Interviewer: What is the target?

Designer: A bacterial molybdenum cofactor carrier, possibly just one domain of it.

Interviewer: Here is its sequence: MLEKIVSGGQSGADRAALDIAVELGLATGGWVPRGRRAEDGRIPERYEGLRETGSGAYATRTERNVRDSDATLVFGFGSPSGGSELTARLARRLGRPLLVLDLSQCTSEAAATRVRAWLAEKETRILNVAGPRASREPAIAEATARILREALRSPDS

And our starting minibinder, 84 residues long: SEQDRIELRIELAIGGLEEELDILLDKLKQVKEAKERGEPPSNPAVEGKTVEELSDQISKTEKKLAKVNTIKRIFDAIVALLRQ

Predicted starting complex, target first:
Amino acid sequence: MLEKIVSGGQSGADRAALDIAVELGLATGGWVPRGRRAEDGRIPERYEGLRETGSGAYATRTERNVRDSDATLVFGFGSPSGGSELTARLARRLGRPLLVLDLSQCTSEAAATRVRAWLAEKETRILNVAGPRASREPAIAEATARILREALRSPDS
Amino acid sequence: SEQDRIELRIELAIGGLEEELDILLDKLKQVKEAKERGEPPSNPAVEGKTVEELSDQISKTEKKLAKVNTIKRIFDAIVALLRQ
């Protein structure tokens, strides 16, 4: 059963995933760059469990989040690029479970169903979430939140 | 393997510099557009940043990326020779 969502704290998919964890009563966490750096400034303090690496580089915390989680879920519109592509390559190189959601290829409902089944199959307790930053994909935060909220909804709700 | 470890370190260095560069380019665009509108930027992370400061950071980042890409090319060439 999923207990915790981790991310790099960046705007966009990362931040939406943490916000959904808070909304649903899951633990938050993740490695973030030294200084809590994100493209829009300092990562908000409201997320418990974030830990800074010793580096200001985004790639360092990206690698650690893949390594220190049970599975990695990457959101996007189209093929992963930039930091999302790096995340996917690192998950494959490290032999970590990986699901890449191309939201240009499926509905939110289908994506949520796929995420729910995948999390159960992998027996995921700590989920790493990645995807583009908000400046690259303005719609990504809402899409990430919608899919995670539906995928993680309690059956009794 | 040691080869896999070196490849990972190079991949992280390139990926990190590319992501930093991409963000810096977006910040430069934001500062330029805000100047054209005569308004302060909406993104607090670029508040007080000048075109000159961001351009300098971009140039430094590009130089670092070029060096790491050269290292990668040399490493790949050595690996290819050792496989013969």
């Amino acid at each position: 059963m999923l207990e915790k969502i981790v991310s790099g704290g960046q705007s966009g998919a990362d931040r939406a995933a943490l916000d959904i964890a808070v909304e649903l009563g899951l633990a938050t966490g993740g490695w973030v760059p030294r200084g809590r750096r994100a493209e829009d400034g300092r990562i908000p303090e409201r997320y418990e469990g974030l830990r800074e690496t010793g580096s200001g580089a985004y790639a360092t915390r990206t690698e650690r989040n893949v390594r220190d989680s049970d599975a990695t879920l990457v959101f996007g519109f189209g093929s992963p690029s930039g930091g999302s592509e790096l995340t996917a390559r690192l998950a494959r190189r490290l032999g970590r479970p990986l699901l890449v959601l191309d939201l240009s290829q499926c509905t939110s409902e289908a994506a949520a169903t796929r995420v729910r089944a995948w999390l159960a199959e992998k027996e995921t307790r700590i989920l790493n979430v990645a995807g583009p930053r908000a400046s690259r994909e303005p719609a990504i935060a809402e899409a990430t939140a919608r899919i995670l909220r539906e995928a993680l909804r309690s059956p009794d709700s | 393997s040691e080869q896999d470890r070196i490849e990972l370190r190079i991949e992280l260095a390139i990926g990190g510099l590319e992501e930093e560069l991409d963000i810096l380019l977006d910040k430069l665009k934001q500062v330029k557009e805000a100047k054209e509108r005569g308004e302060p930027p909406s993104n607090p992370a670029v508040e007080g940043k000048t075109v000159e400061e961001l351009s300098d950071q971009i140039s430094k980042t590009e130089k670092k990326l070029a060096k790491v890409n050269t290292i990668k090319r040399i490493f790949d060439a050595i690996v290819a020779l050792l496989r013969q």

Where does it sit?

Designer: Its first helix runs from target helices bearing Y58, L86, L90, R89 and R93 to target loops bearing R37, E39 and R133. A binder loop also reaches the target's E39 and D40. Every structure here is computed, and every effect is judged from a predicted interface, with nothing measured in a lab.

Interviewer: What is the predicted effect of L8D+K27N on binding?

Designer: Decline. The binder's L8 rests against the target's R93, and aspartate keeps that contact while adding a salt bridge. N27, like the lysine, only grazes the target's E39. However, the binder's E11 leaves target L86, and its D26 loses a hydrogen bond to target S135. The new contacts apparently don't compensate.

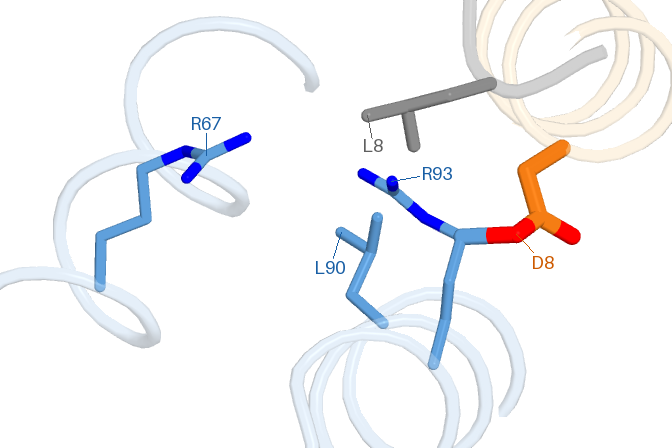
L8D near the target's R67, L90 and R93, with the old side chain gray, the new one orange and target residues blue. Throughout, dashed lines are the polar contacts of just the one model drawn; the text goes by what most predictions agree on, which may be fewer bonds.

Interviewer: How would L8Q+E19D change the interaction?

Designer: It is predicted to weaken it greatly, leaving no reliable pose. Glutamine makes position 8 polar, and aspartate shortens the binder's E19, which lies against the target's Y58. Lost packing at either spot could be responsible.

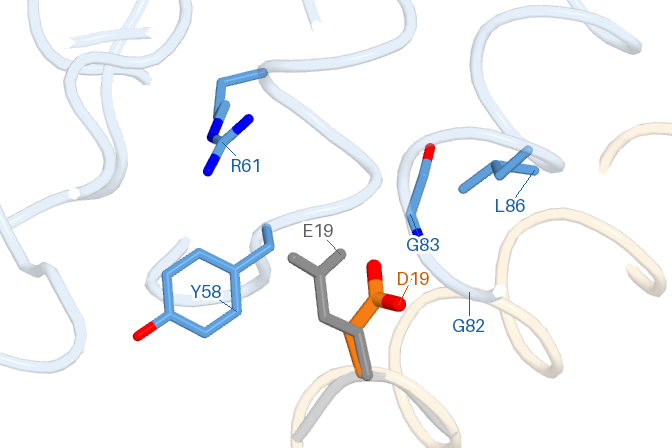
E19D overlaid on the parent pose, near the target's Y58, R61 and L86.

Interviewer: Will the target be held less tightly after L8K+I23S+A45K?

Designer: Yes, far less in the prediction, which can't place the binder with confidence. The binder's I23 nestles among target E39, Y58 and R133, and serine is probably too small to fill that space. K8 would bring positive charge toward target R93, while K45 replaces a small loop residue touching target D40.

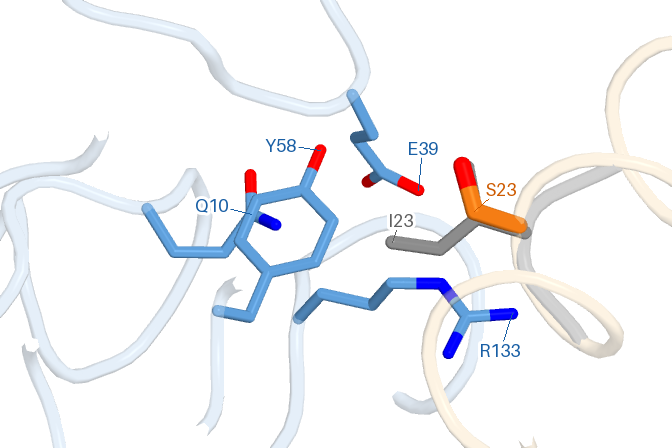
I23S overlaid on the parent pose, among the target's Q10, E39, Y58 and R133.

Interviewer: Would swapping the parent sequence for L8R+L12I+I23M improve our hit?

Designer: No, a large predicted setback, with the pose uncertain. The binder's L12 fits against target A59, E63 and L90. Both I12 and M23 stay hydrophobic but change shape, and R8 might repel target R93. Their effects can't be separated.

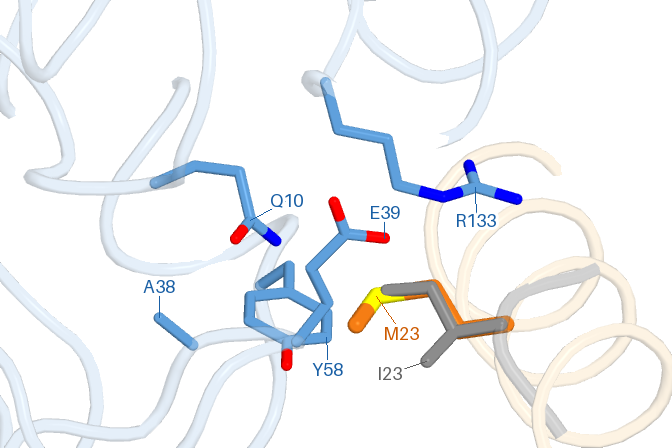
I23M among the target's Q10, E39, Y58 and R133.

Interviewer: How would you sum up the prediction for L8V+I23T+A45Y?

Designer: A steep decline. V8 still meets target R93, and Y45 spreads over E39, D40, A134 and S135. T23 hydrogen-bonds to the target's R133 but gives up isoleucine's contacts with E39 and Y58. The binder shifts, breaking its E20 salt bridge to target R37, so the bigger loop contact may come at the helix's expense.

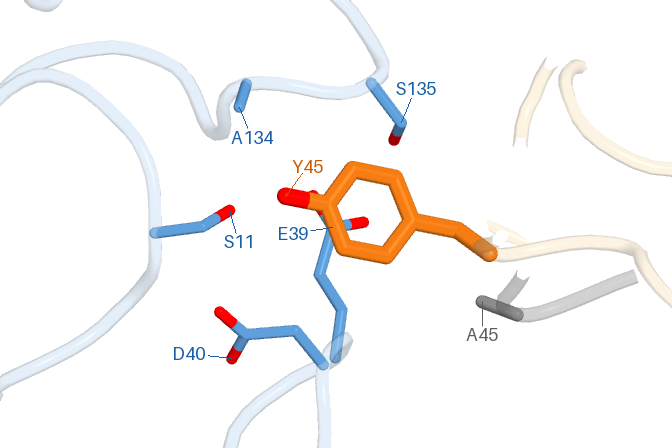
A45Y near the target's E39, D40, A134 and S135, with the parent binder overlaid on the new pose.

Interviewer: What would G15K+E19N do to the interaction?

Designer: Weaken it sharply, according to the model, and no trustworthy pose emerges. The binder's G15 just brushes target L86, so there may be little room for lysine. Asparagine again shortens the side chain facing target Y58.

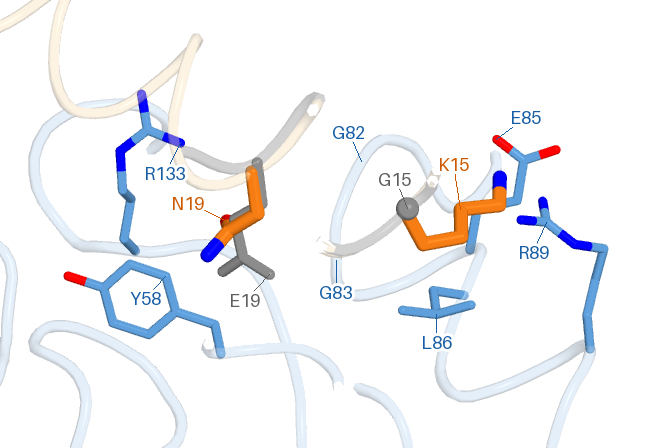
E19N and G15K overlaid on the parent pose, near the target's Y58, G83, L86 and R89.

Interviewer: Is binding looser with G16P+K27W+A45E?

Designer: Yes, it is expected to be much looser, and the placement is unreliable. The binder's G16 lies mid-helix near target A59, where proline could disrupt the backbone. W27 adds bulk near target E39, and E45 would put an acid beside target D40.

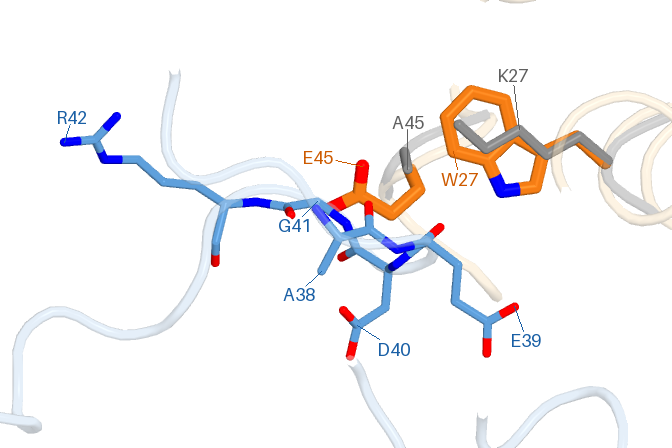
A45E and K27W overlaid on the parent pose, beside the target's E39, D40 and G41.

Interviewer: Would E20L+D26H be an upgrade on the parent sequence?

Designer: No, it is predicted to be a lateral change. L20 loses the salt bridge to target R37. H26 gives up aspartate's links to target R133 and S135, but also removes a negative charge near E39. That relief may offset the losses, or those links may matter little.

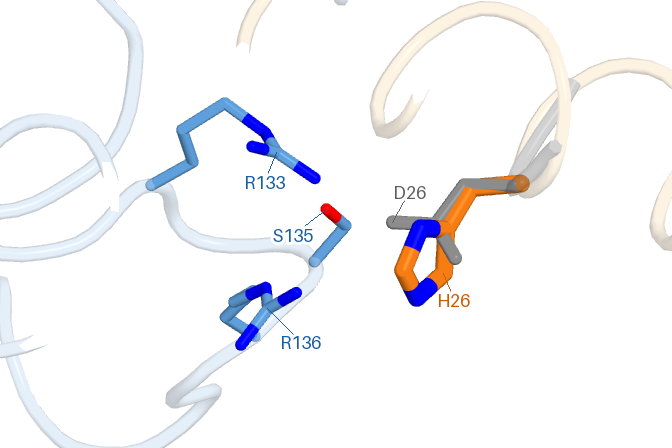
D26H beside the target's R133, S135 and R136.

Interviewer: What is the short verdict on E11Y+E19Q?

Designer: A large predicted decline. The binder's E11 lies on target L86 and R89 and forms salt bridges with R89 and R93. Tyrosine keeps the packing, but offers only a hydrogen bond to R89 in place of the bridges. Q19 still touches target Y58. Farther along, the binder's D22 and I23 lose contacts, hinting that the helix sits less well.

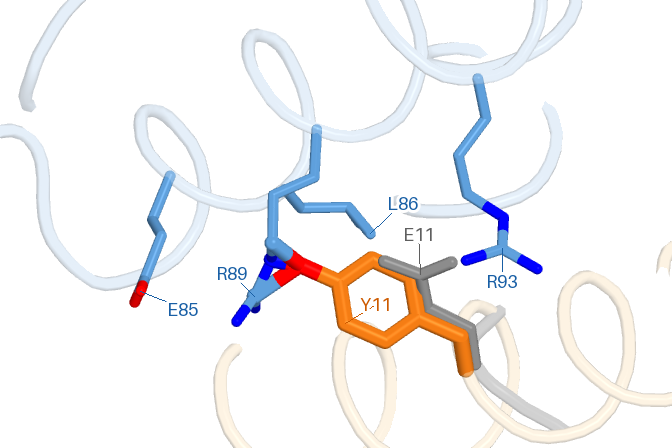
E11Y near the target's E85, L86, R89 and R93.

Interviewer: How would the interaction respond to E7D+E11Q+A45S?

Designer: It is modelled as much weaker. D7 gains a salt bridge to target R93, and S45 a hydrogen bond to target E39's backbone. But Q11 has just a hydrogen bond to target R89, without glutamate's packing or bridges, and the binder's D22 and D26 lose links to target R133. The added polar contacts seem insufficient.

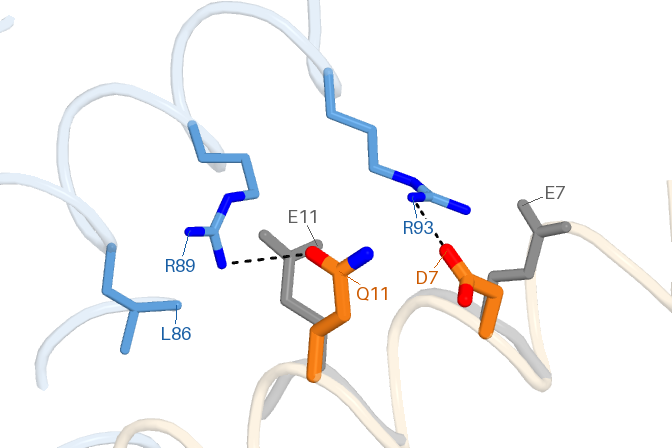
E11Q and E7D near the target's L86, R89 and R93.

Interviewer: Does L12E+E19S+K27Q loosen the hold?

Designer: Yes, greatly in the prediction, which finds no convincing pose. E12 would place a charge against the target's hydrophobic A59 and L90 and acidic E63, a plausible mismatch. S19 offers target Y58 little surface, and Q27 alters a marginal contact.

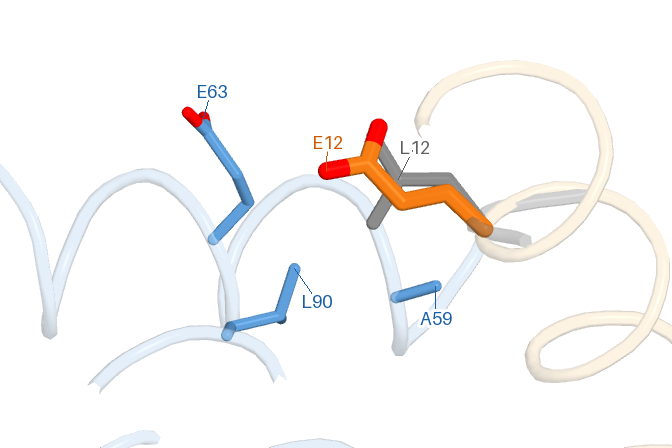
L12E overlaid on the parent pose, facing the target's A59, E63 and L90.

Interviewer: Would trading the parent sequence for E11Y+A45V help?

Designer: No, a large setback is expected. Y11 again lacks the salt bridges, although it now reaches target L90. V45 touches target E39 as well as D40, but the binder's I23 and N43 both lose their contacts with E39. Valine may crowd that loop, and tyrosine has now fared poorly with two different partners.

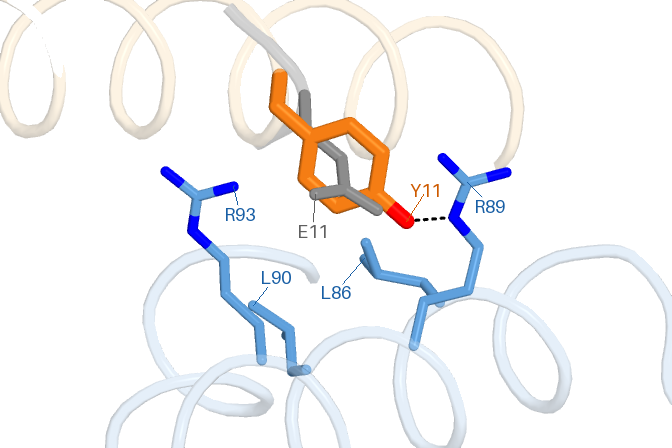
E11Y against the target's L86, R89, L90 and R93.

Interviewer: A verdict on the predicted effect of E7W+P44T?

Designer: Decline. The binder's E7 hardly reaches target R93, whereas tryptophan lies against it. Meanwhile the binder's L8 and E11 lose their hold on that arginine, suggesting the ring displaces them. T44 loses proline's faint contact with target D40.

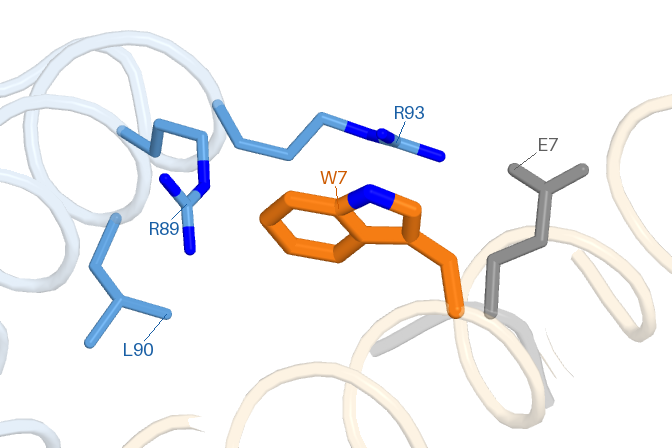
E7W near the target's R89, L90 and R93.

Interviewer: How would E11M+K64A affect the interaction?

Designer: It is predicted to strengthen it, so this becomes the parent sequence. M11 gives up the salt bridges and target L86, settling against R89 and L90, while the binder's D4 gains a backbone hydrogen bond with target R93. The bridges therefore look dispensable, and a flexible hydrophobic chain may fit better than tyrosine or glutamine. Position 64, on the binder's second helix, has no stable target contact either way, though A64 could contribute indirectly.

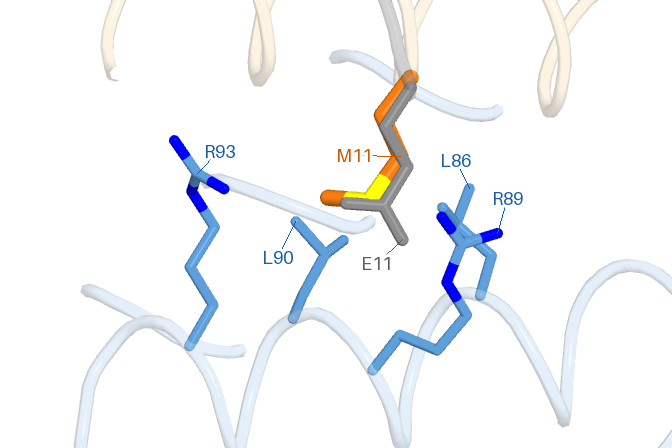
E11M near the target's L86, R89, L90 and R93.

Interviewer: Will the target be bound less tightly after E18K+K27H+Q30E?

Designer: No, more tightly than by the new parent sequence, the prediction says, so these mutations are kept too. Where K27 only skimmed target E39, histidine lies against it and hydrogen-bonds to its backbone. That may outweigh the binder's lost links from D22 to target R133 and D26 to target S135. Positions 18 and 30 make no lasting target contact before or after, but histidine can't be credited alone.

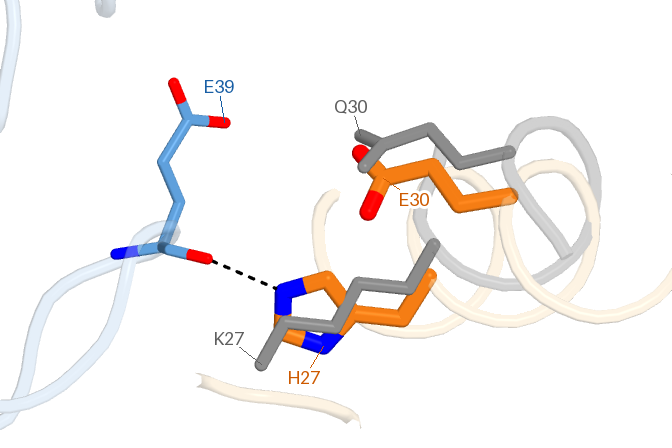
K27H and Q30E, shown with the target's E39.

Interviewer: Which design is best overall?

Designer: The one carrying E11M+E18K+K27H+Q30E+K64A. It has a confidently predicted interface and ranks far above the start. Its sequence is: SEQDRIELRIMLAIGGLKEELDILLDHLKEVKEAKERGEPPSNPAVEGKTVEELSDQISKTEKALAKVNTIKRIFDAIVALLRQ

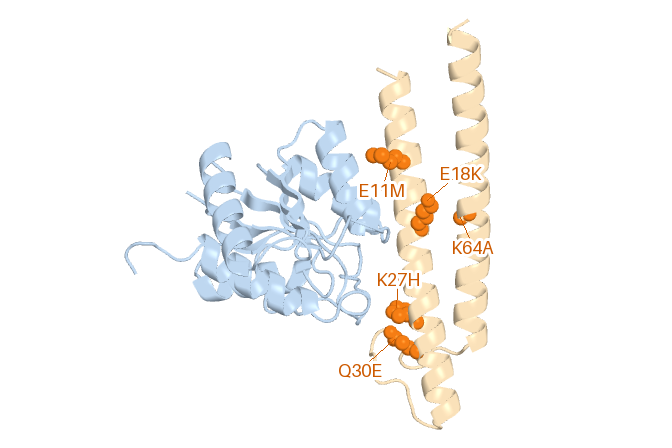
The final complex, with the target pale blue, the binder pale orange and side chains that differ from the start as orange spheres.

Interviewer: So what does this target want from a binder?

Designer: The predictions favor hydrophobic packing along one helix: L8 on target R93, M11 on R89 and L90, L12 on A59, E63 and L90, and I23 on E39, Y58 and R133. They favor keeping glutamate at binder position 19 against target Y58, with H27 and N43 bonding to the target's E39 backbone and a small A45 beside its D40. The binder's acidic E7, E20 and D26 pair with target arginines, though the latter two seem replaceable together.

They disfavor polar or charged replacements at binder positions 8 and 12, smaller side chains at 19 and 23, aromatic rings at 7 and 11, anything larger at 45, and lysine at 15 or proline at 16. Since mutations always came in groups, each preference is an inference.